# Side chains at the interface of a nanobody and a GIY-YIG protein

The target was a bacterial GIY-YIG domain-containing protein.

Target sequence: MFYLYILYSTKNGRYYVGSCENINKRLRQHNLGLVRSTKFYLPWKIVYTEEYKTLSEARKREYQVKSWKKRVAIEKLINGLNLKKSRIHDSD

Starting nanobody, numbered sequentially along the chain: QVQLVESGGGLVQVGGSLRLSCVVSGSISSNNVMGWYRQAPGKRREMVADIFSNGLAIYAGSVKGRFTISRDNAKKTSYLQMNNVKPEDTGVYYCRLPDSDIYWGQGTQVTVSS

Backbone model:
């Protein structure tokens, strides 16, 4: 499975939108400072994910979400998540 | 115009508990994030906890398991329950809307004594 994911910086509240195959591995790469765009705002937490069967679908969704350019739009997406069914909290 | 007012700070003994409150006045997004930051003397301001409007809470590693953030959306209020406090928890605690660097409260002092 492939994922669209949104990270939240515990340093300053910034969001990062990405796509990957292995969510836990990718989060570790971010928090080890191995990703240039996110290394200055460590540490990061996953606050939202979507599952896709192909990387192409996940990347298309990533680009769509990035195109919104507004925190409120990202926050609306995150806040629509049902916490009782969310897998994000299990990885904390 | 948005204003944030913290309350509940004071003196607390090591291992004790304290509850902070923050009331937001003015117009804010229903999807906003509410947060708590703290600053000890001579140190940079650091994030303590943030909470999304759906209840998703994010904690700094140093307070996870000891502090609990919650919110009442109808009252535009966030709460920080501080349990098992340690000397390193001493500092000024600020309420914040993390979607903007300009919306800070005045701060409330928490002093942990032995």
């Amino acid at each position: 499975m492939f994922y669209l994911y949104i990270l939240y910086s515990t340093k300053n509240g910034r969001y990062y939108v990405g796509s990957c195959e292995n969510i836990n591995k990718r989060l570790r790469q971010h928090n080890l400072g191995l990703v240039r765009s996110t290394k200055f705002y460590l540490p990061w937490k996953i606050v939202y994910t979507e599952e896709y069967k192909t990387l192409s679908e996940a990347r298309k969704r990533e680009y769509q979400v990035k195109s919104w350019k507004k925190r409120v739009a990202i926050e609306k997406l995150i806040n629509g998540l049902n916490l009782k069914k969310s897998r994000i909290h299990d990885s904390d | 115009q948005v204003q944030l007012v913290e309350s509940g700070g004071g003196l607390v003994q090591v291992g004790g508990s304290l509850r902070l409150s923050c009331v937001v006045s003015g117009s804010i997004s229903s999807n906003n994030v509410m947060g708590w930051y703290r600053q000890a003397p001579g140190k940079r301001r650091e994030m303590v906890a943030d909470i999304f409007s759906n209840g998703l809470a994010i904690y700094a590693g140093s307070v996870k398991g000891r502090f609990t953030i919650s919110r009442d959306n109808a009252k535009k209020t966030s709460y920080l329950q501080m349990n098992n406090v340690k000397p390193e928890d001493t500092g000024v605690y600020y309420c914040r809307l993390p979607d903007s660097d300009i919306y800070w409260g005045q701060g409330t002092q928490v002093t942990v004594s032995s």

All structures and binding effects here are model predictions, and experiments might show something different.

Variant 1. The binder's Asp50 (CDR2) was mutated to Val and Asp99 (CDR3) to Ser. Asp50 had hydrogen-bonded to the target's Tyr8, while Asp99 lay near the target's like-charged Glu75. Relative to the starting design, the pair was predicted to favor complex formation, and it became the running best. Val50 rested against Tyr8, and Ser99 hydrogen-bonded to the target's Arg71 and Glu75. Relieving repulsion and no longer burying a charge could each have helped.

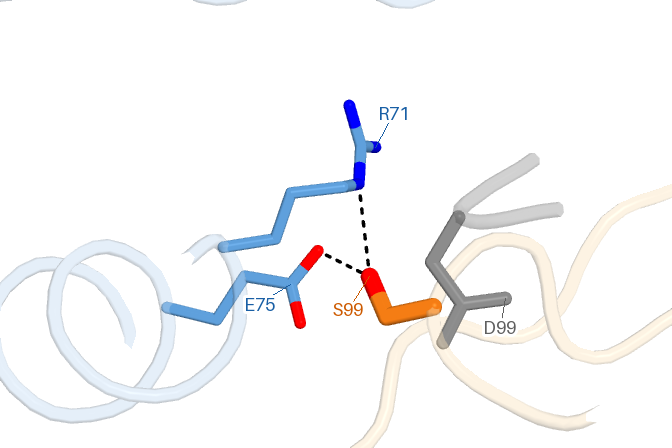
Asp99 to Ser beside the target's Arg71 and Glu75, with the old side chain gray, the new one orange and target residues blue. The close-ups each come from a single predicted structure, whose polar contacts are dashed; some don't hold up in repeat predictions, and the text doesn't count them.

Variant 2. In CDR2, Val50 to Thr was combined with Tyr59 to Val. Val50 had lain against the target's Tyr8, and Tyr59 had grazed its Thr10. In prediction, this binder underperformed the running best. Thr50 hydrogen-bonded to Tyr8, Val59 made no lasting contact, and the binder's Asn54 lost its backbone bond to the target's Asn79. A polar group at 50 may not repay the cost of shedding water.

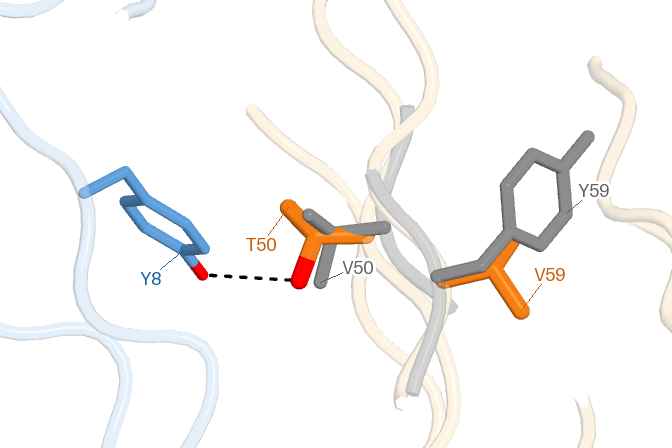
Val50 to Thr and Tyr59 to Val, with the target's Tyr8.

Variant 3. Phe52 (CDR2) to Tyr came with Tyr59 to Leu. Phe52 had nestled among the target's Tyr8, Tyr15, Val47, Ile78 and Asn79, whereas Tyr59 only brushed Thr10. The computed binding verdict was unfavorable. Tyr52 hydrogen-bonded to Tyr15 but gave up Tyr8 and Val47, and Leu59 just reached the target's Lys45. Lost packing may have contributed, although either mutation could have been responsible.

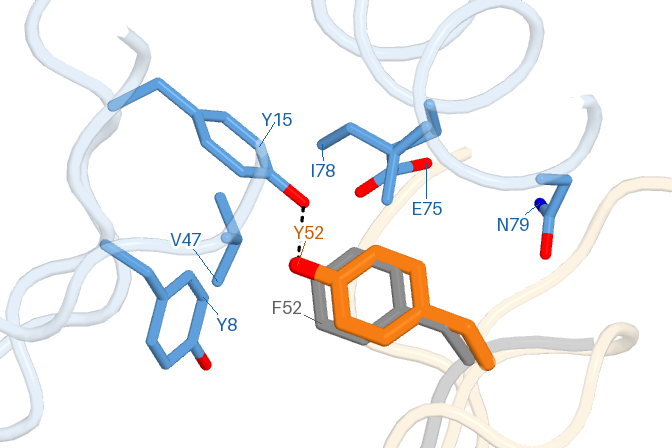
Phe52 to Tyr among the target's Tyr8, Tyr15, Val47, Glu75, Ile78 and Asn79.

Variant 4. In CDR2, Leu56 was mutated to Phe and Ile58 to Val. Leu56 had touched the target's Val47 and Leu83, and Ile58 its Lys45 and Val47. The predicted effect on binding was strongly unfavorable. Phe56 lost Leu83, Val58 traded Val47 for Tyr8, and the binder's Asn54 lost its bond to the target's Leu81 backbone. This hydrophobic surface seemed to need particular shapes as well as nonpolar character.

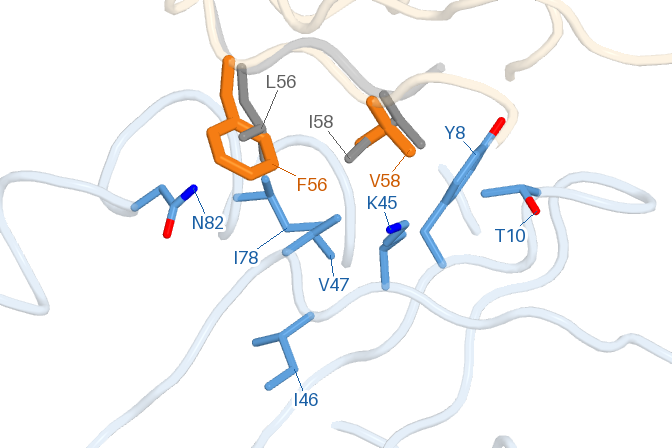
Leu56 to Phe and Ile58 to Val, with the target's Tyr8, Lys45, Val47 and nearby residues.

Variant 5. Asn31 (CDR1) to Pro accompanied Asn54 (CDR2) to Ser. Asn31 had contacted the target's Lys76 and Asn79. Asn54 had hydrogen-bonded to the backbone of the target's Ile78 and Leu81, and also contacted Asn79 and Leu83. Relative to the running best, the mutations were predicted to disfavor complex formation. Pro31 made no stable contact, and Ser54 kept only a backbone bond to Asn79. Serine was probably too short to replace the amide.

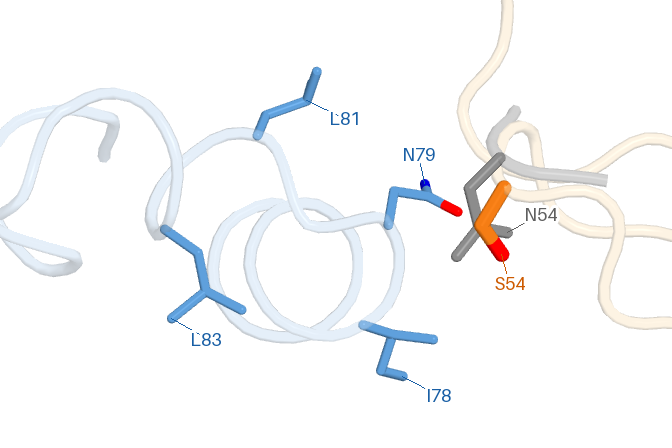
Asn54 to Ser beside the target's Ile78, Asn79, Leu81 and Leu83.

Variant 6. Asn31 to Trp and Asn54 to Tyr replaced the same two residues flanking the target's Asn79. The modelled binder fell far short of the running best. It could not be placed reliably on the target, so no new contacts could be read. A ring at 54 may have been too bulky for a site so close to the target's backbone.

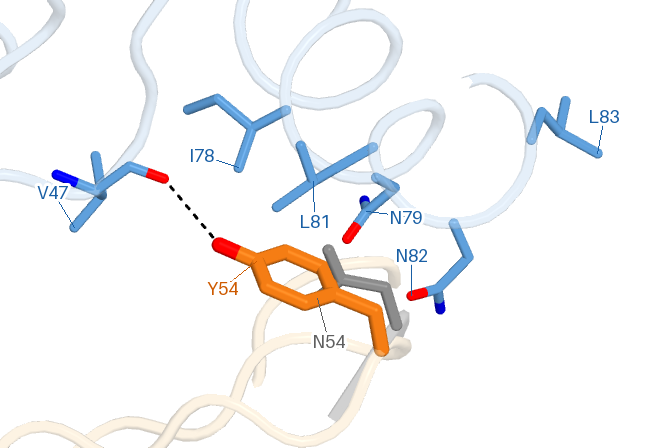
Asn54 to Tyr, with the target's Ile78, Asn79, Leu81 and nearby residues.

Variant 7. Asn32 (CDR1) was mutated to His and Ser53 (CDR2) to Lys. Asn32 had skimmed the target's Asn79, to which Ser53 bonded through both backbone and side chain. The predicted verdict was neutral, and the running best stayed. His32 gained contacts with the target's Glu75, Lys76 and Asn79. Lys53 kept the backbone bond but lacked the side-chain one, so gains and losses may have cancelled.

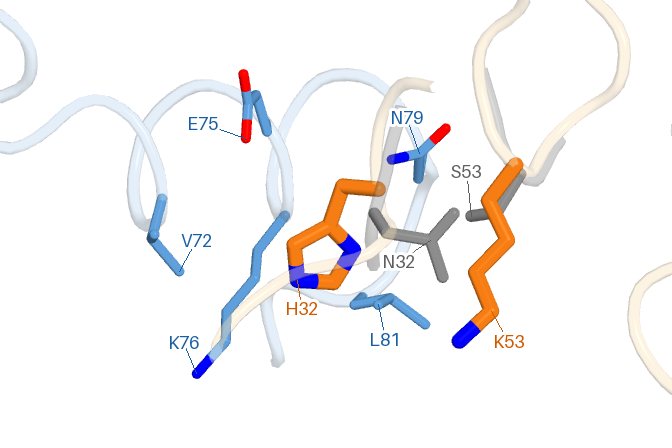
Asn32 to His and Ser53 to Lys near the target's Glu75, Lys76 and Asn79.

Variant 8. Asn31 to Asp was paired with Asn54 to Trp. The original residues had touched the target's Lys76 and Asn79, and its Ile78 to Leu83 stretch, respectively. The computed effect was strongly unfavorable. No dependable binding arrangement emerged. Bulk at 54 was again a plausible cause, though position 31 had also changed.

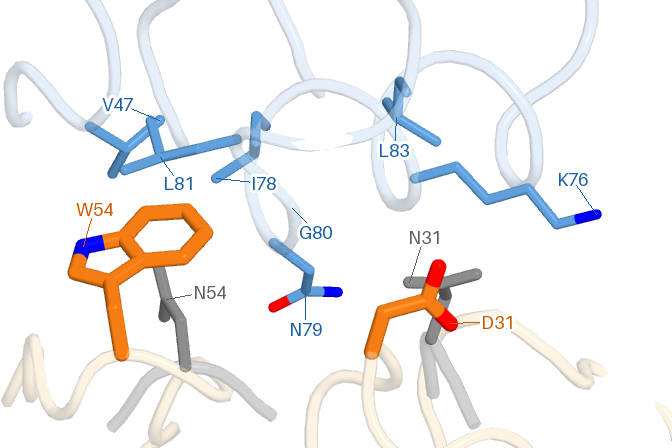
Asn31 to Asp and Asn54 to Trp, with the target's Lys76, Ile78, Asn79, Leu81 and nearby residues.

Variant 9. Asn32 to Gln came with Phe52 to Tyr. Asn32 had lightly touched the target's Asn79, and Phe52 had occupied the patch around its Tyr8, Tyr15 and Ile78. The pair seemed to leave predicted complex formation essentially unaffected, and was not kept. Gln32 found no steady partner, while Tyr52 again bonded to Tyr15 and lost Tyr8 and Val47. Tyrosine thus appeared tolerable, suggesting that Leu59 had contributed to the decline in variant 3.

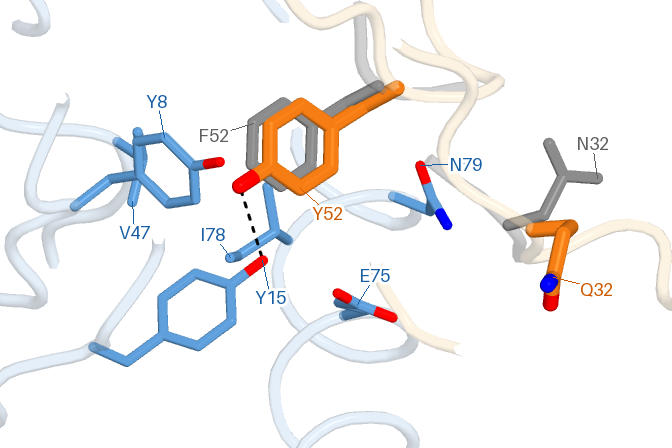
Phe52 to Tyr and Asn32 to Gln, with the target's Tyr8, Tyr15, Val47, Glu75, Ile78 and Asn79.

Variant 10. Ser53 was mutated to Gly and Tyr59 to Lys. Ser53 had hydrogen-bonded to the target's Asn79, and Tyr59 had been marginally in contact with its Thr10. This binder was predicted to outbind the running best, and replaced it. Gly53 preserved the backbone bond to Asn79. Lys59 formed a salt bridge with the target's Asp92 and a backbone bond to Ser91. Reaching this acidic tail was the likelier benefit, though neither mutation was tested alone.

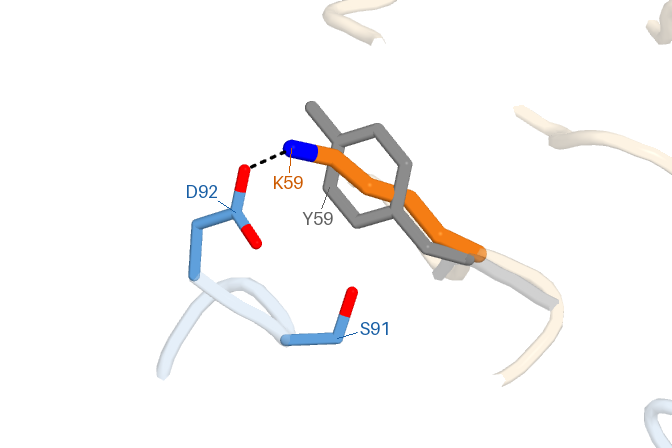
Tyr59 to Lys beside the target's Ser91 and Asp92.

Variant 11. Leu56 to Tyr was combined with Ile58 to Leu. Leu56 now lay against the target's Val47, Leu83 and Ile88, and Ile58 against its Tyr8, Lys45 and Val47. The modelled verdict was strongly unfavorable. Tyr56 exchanged Leu83 and Ile88 for the target's His89, Leu58 lost Val47, and the binder's Asn54 lost Leu81 and Leu83. As in variant 4, a ring at 56 and a reshaped 58 apparently disturbed the neighboring contacts.

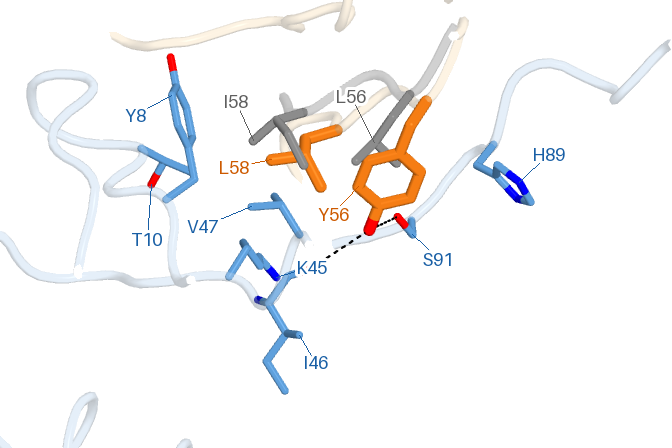
Leu56 to Tyr and Ile58 to Leu, with the target's Tyr8, Lys45, Val47, His89 and nearby residues.

Variant 12. Asn31 to Thr accompanied Ile58 to Ser. Asn31 had contacted the target's Lys76 and Asn79, while Ile58 covered its Tyr8, Lys45 and Val47. The predicted effect was strongly unfavorable. The binder's position became too uncertain to assign contacts. A small polar serine would probably leave that nonpolar surface poorly covered.

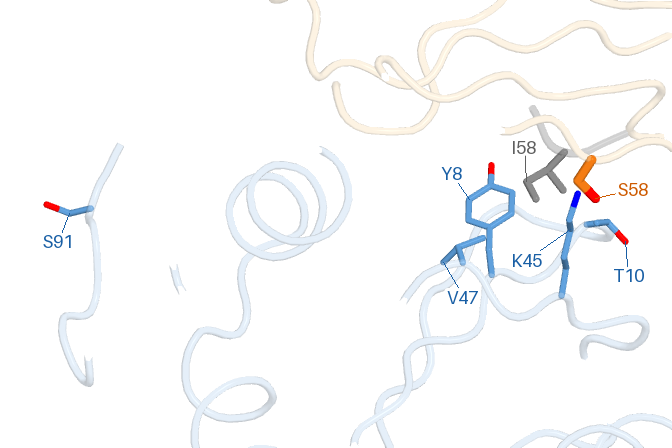
Ile58 to Ser, with the target's Tyr8, Thr10, Lys45, Val47 and Ser91.

Variant 13. Ile58 was mutated to Pro and Ser99 to Asp. Ile58 had spanned the target's Tyr8, Lys45 and Val47, and Ser99 had bonded to its Arg71 and Glu75. Relative to the running best, the pair was predicted to disfavor complex formation greatly. Pro58 lost Val47, and Asp99 lost the hydrogen bonds and put negative charge back beside Glu75. Proline may also have distorted the binder's backbone.

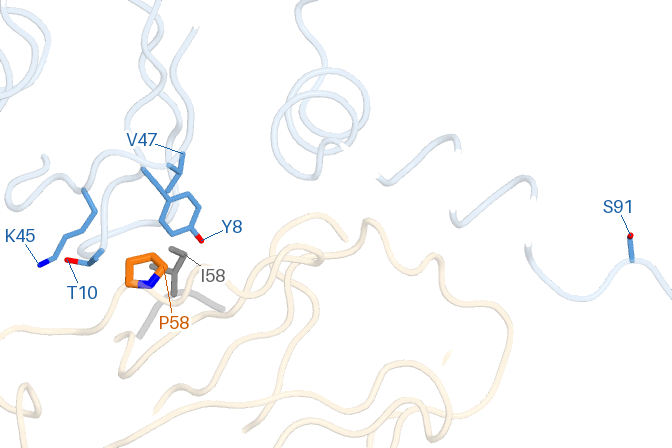
Ile58 to Pro, with the target's Tyr8, Thr10, Lys45, Val47 and Ser91.

Variant 14. In CDR3, Pro98 to Lys came with Ser99 to Val. Pro98 had grazed the target's Arg71, and Ser99 had bonded to Arg71 and Glu75. In prediction, this binder roughly matched the running best, which was retained. Lys98 formed a salt bridge with Glu75, while Val99 only brushed the target's Val72 and Glu75. The new charge pair may have offset the lost hydrogen bonds.

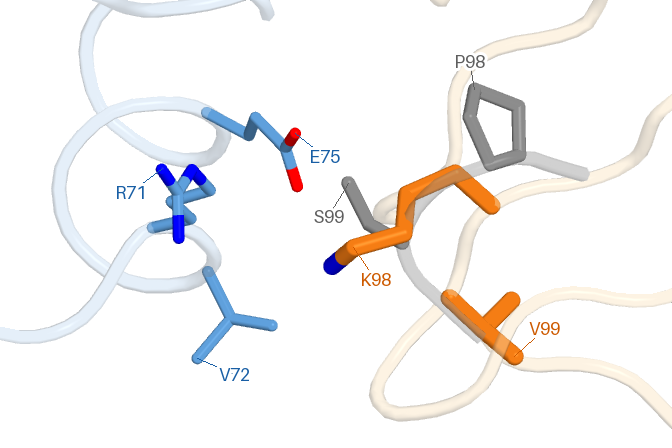
Pro98 to Lys and Ser99 to Val near the target's Arg71, Val72 and Glu75, with the old binder laid onto the new pose.

Variant 15. Asn31 to Ile was paired with Ser99 to Asp. Asn31 had engaged the target's Lys76 and Asn79, and Ser99 its Arg71 and Glu75. The computed verdict was neutral, and neither mutation was kept. Ile31 made no lasting contact and Asp99 faced Glu75, but the binder's Asn32 took up contacts with Glu75 and Asn79. Asp99 was therefore tolerable here, which pointed to Pro58 as the main problem in variant 13.

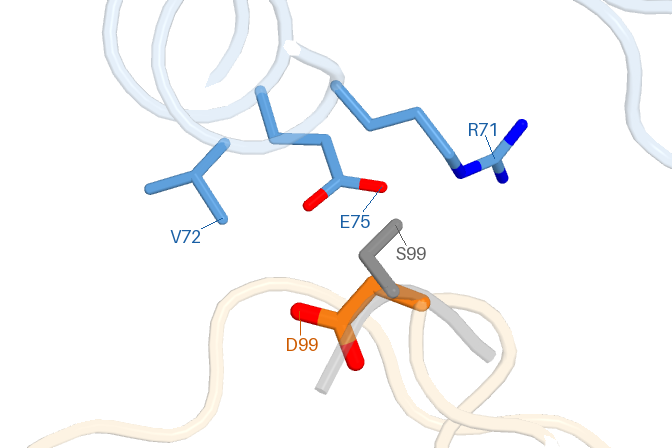
Ser99 to Asp beside the target's Arg71, Val72 and Glu75.

Variant 16. Asn31 was mutated to Met and Pro98 to Gly. Asn31 had touched the target's Lys76 and bonded to its Asn79, while Pro98 just reached Arg71. The predicted effect was favorable, and this became the running best. Met31 held no steady contact, and Gly98 merely skimmed Arg71 and Glu75. The binder's Asn32, however, hydrogen-bonded to Glu75 and Asn79, while Ser99 lost its earlier bonds. The loops may have settled more comfortably, but the contacts did not clearly explain the gain.

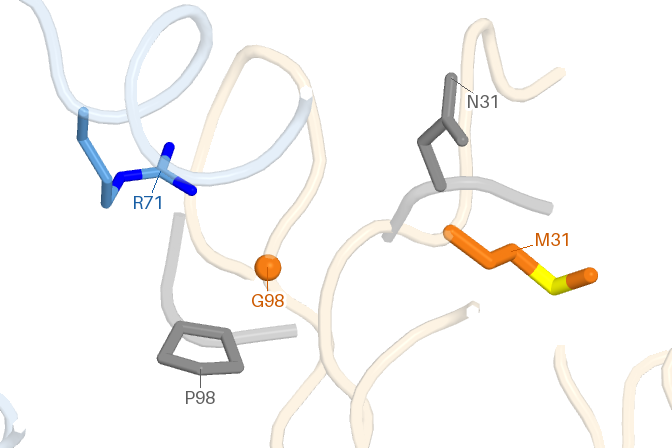
Asn31 to Met and Pro98 to Gly, with the target's Arg71 and the old binder laid onto the new pose.

Variant 16 was the best overall. It carried Met31, Val50, Gly53, Lys59, Gly98 and Ser99, and was predicted to bind far better than the starting design, with a confidently modelled interface.

Final sequence: QVQLVESGGGLVQVGGSLRLSCVVSGSISSMNVMGWYRQAPGKRREMVAVIFGNGLAIKAGSVKGRFTISRDNAKKTSYLQMNNVKPEDTGVYYCRLGSSDIYWGQGTQVTVSS

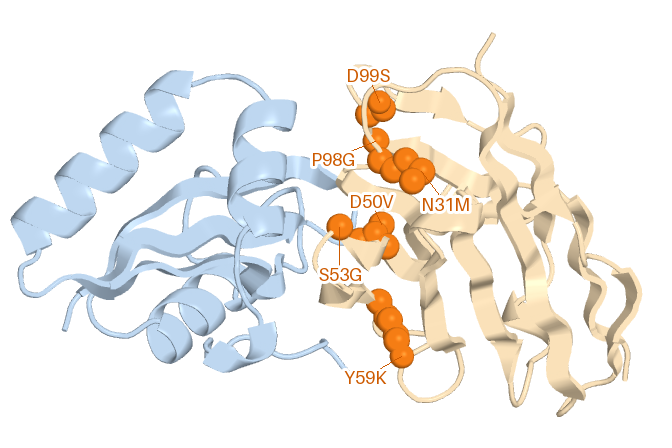
The final complex, with the target pale blue, the binder pale orange and side chains that differ from the start as orange spheres.

Because mutations came in pairs, the lessons for single positions were inferences. The predictions favored a closely fitted nonpolar CDR2 over the target's Tyr8, Tyr15, Val47, Ile78 and Leu83, built from Val50, Phe52, Leu56 and Ile58. They also favored Asn54 for bonding to the target's backbone at Ile78 and Leu81. Every variant that altered 54, 56 or 58 fared worse, so rings at 54 or 56, a shortened 54 and replacements for Ile58 looked best avoided.

Around that core, the predictions favored Lys59 opposite the target's Asp92, backbone bonds from Asn32 and Gly53 to its Asn79, and small uncharged residues at 98 and 99 near its Arg71 and Glu75. Position 31 needed no direct contact when Asn32 engaged Glu75 and Asn79. Acidic side chains at 50 and 99 were best left out, though Asp99 was tolerated once, and a new hydrogen bond at 50 or 52 brought no evident predicted gain over nonpolar packing.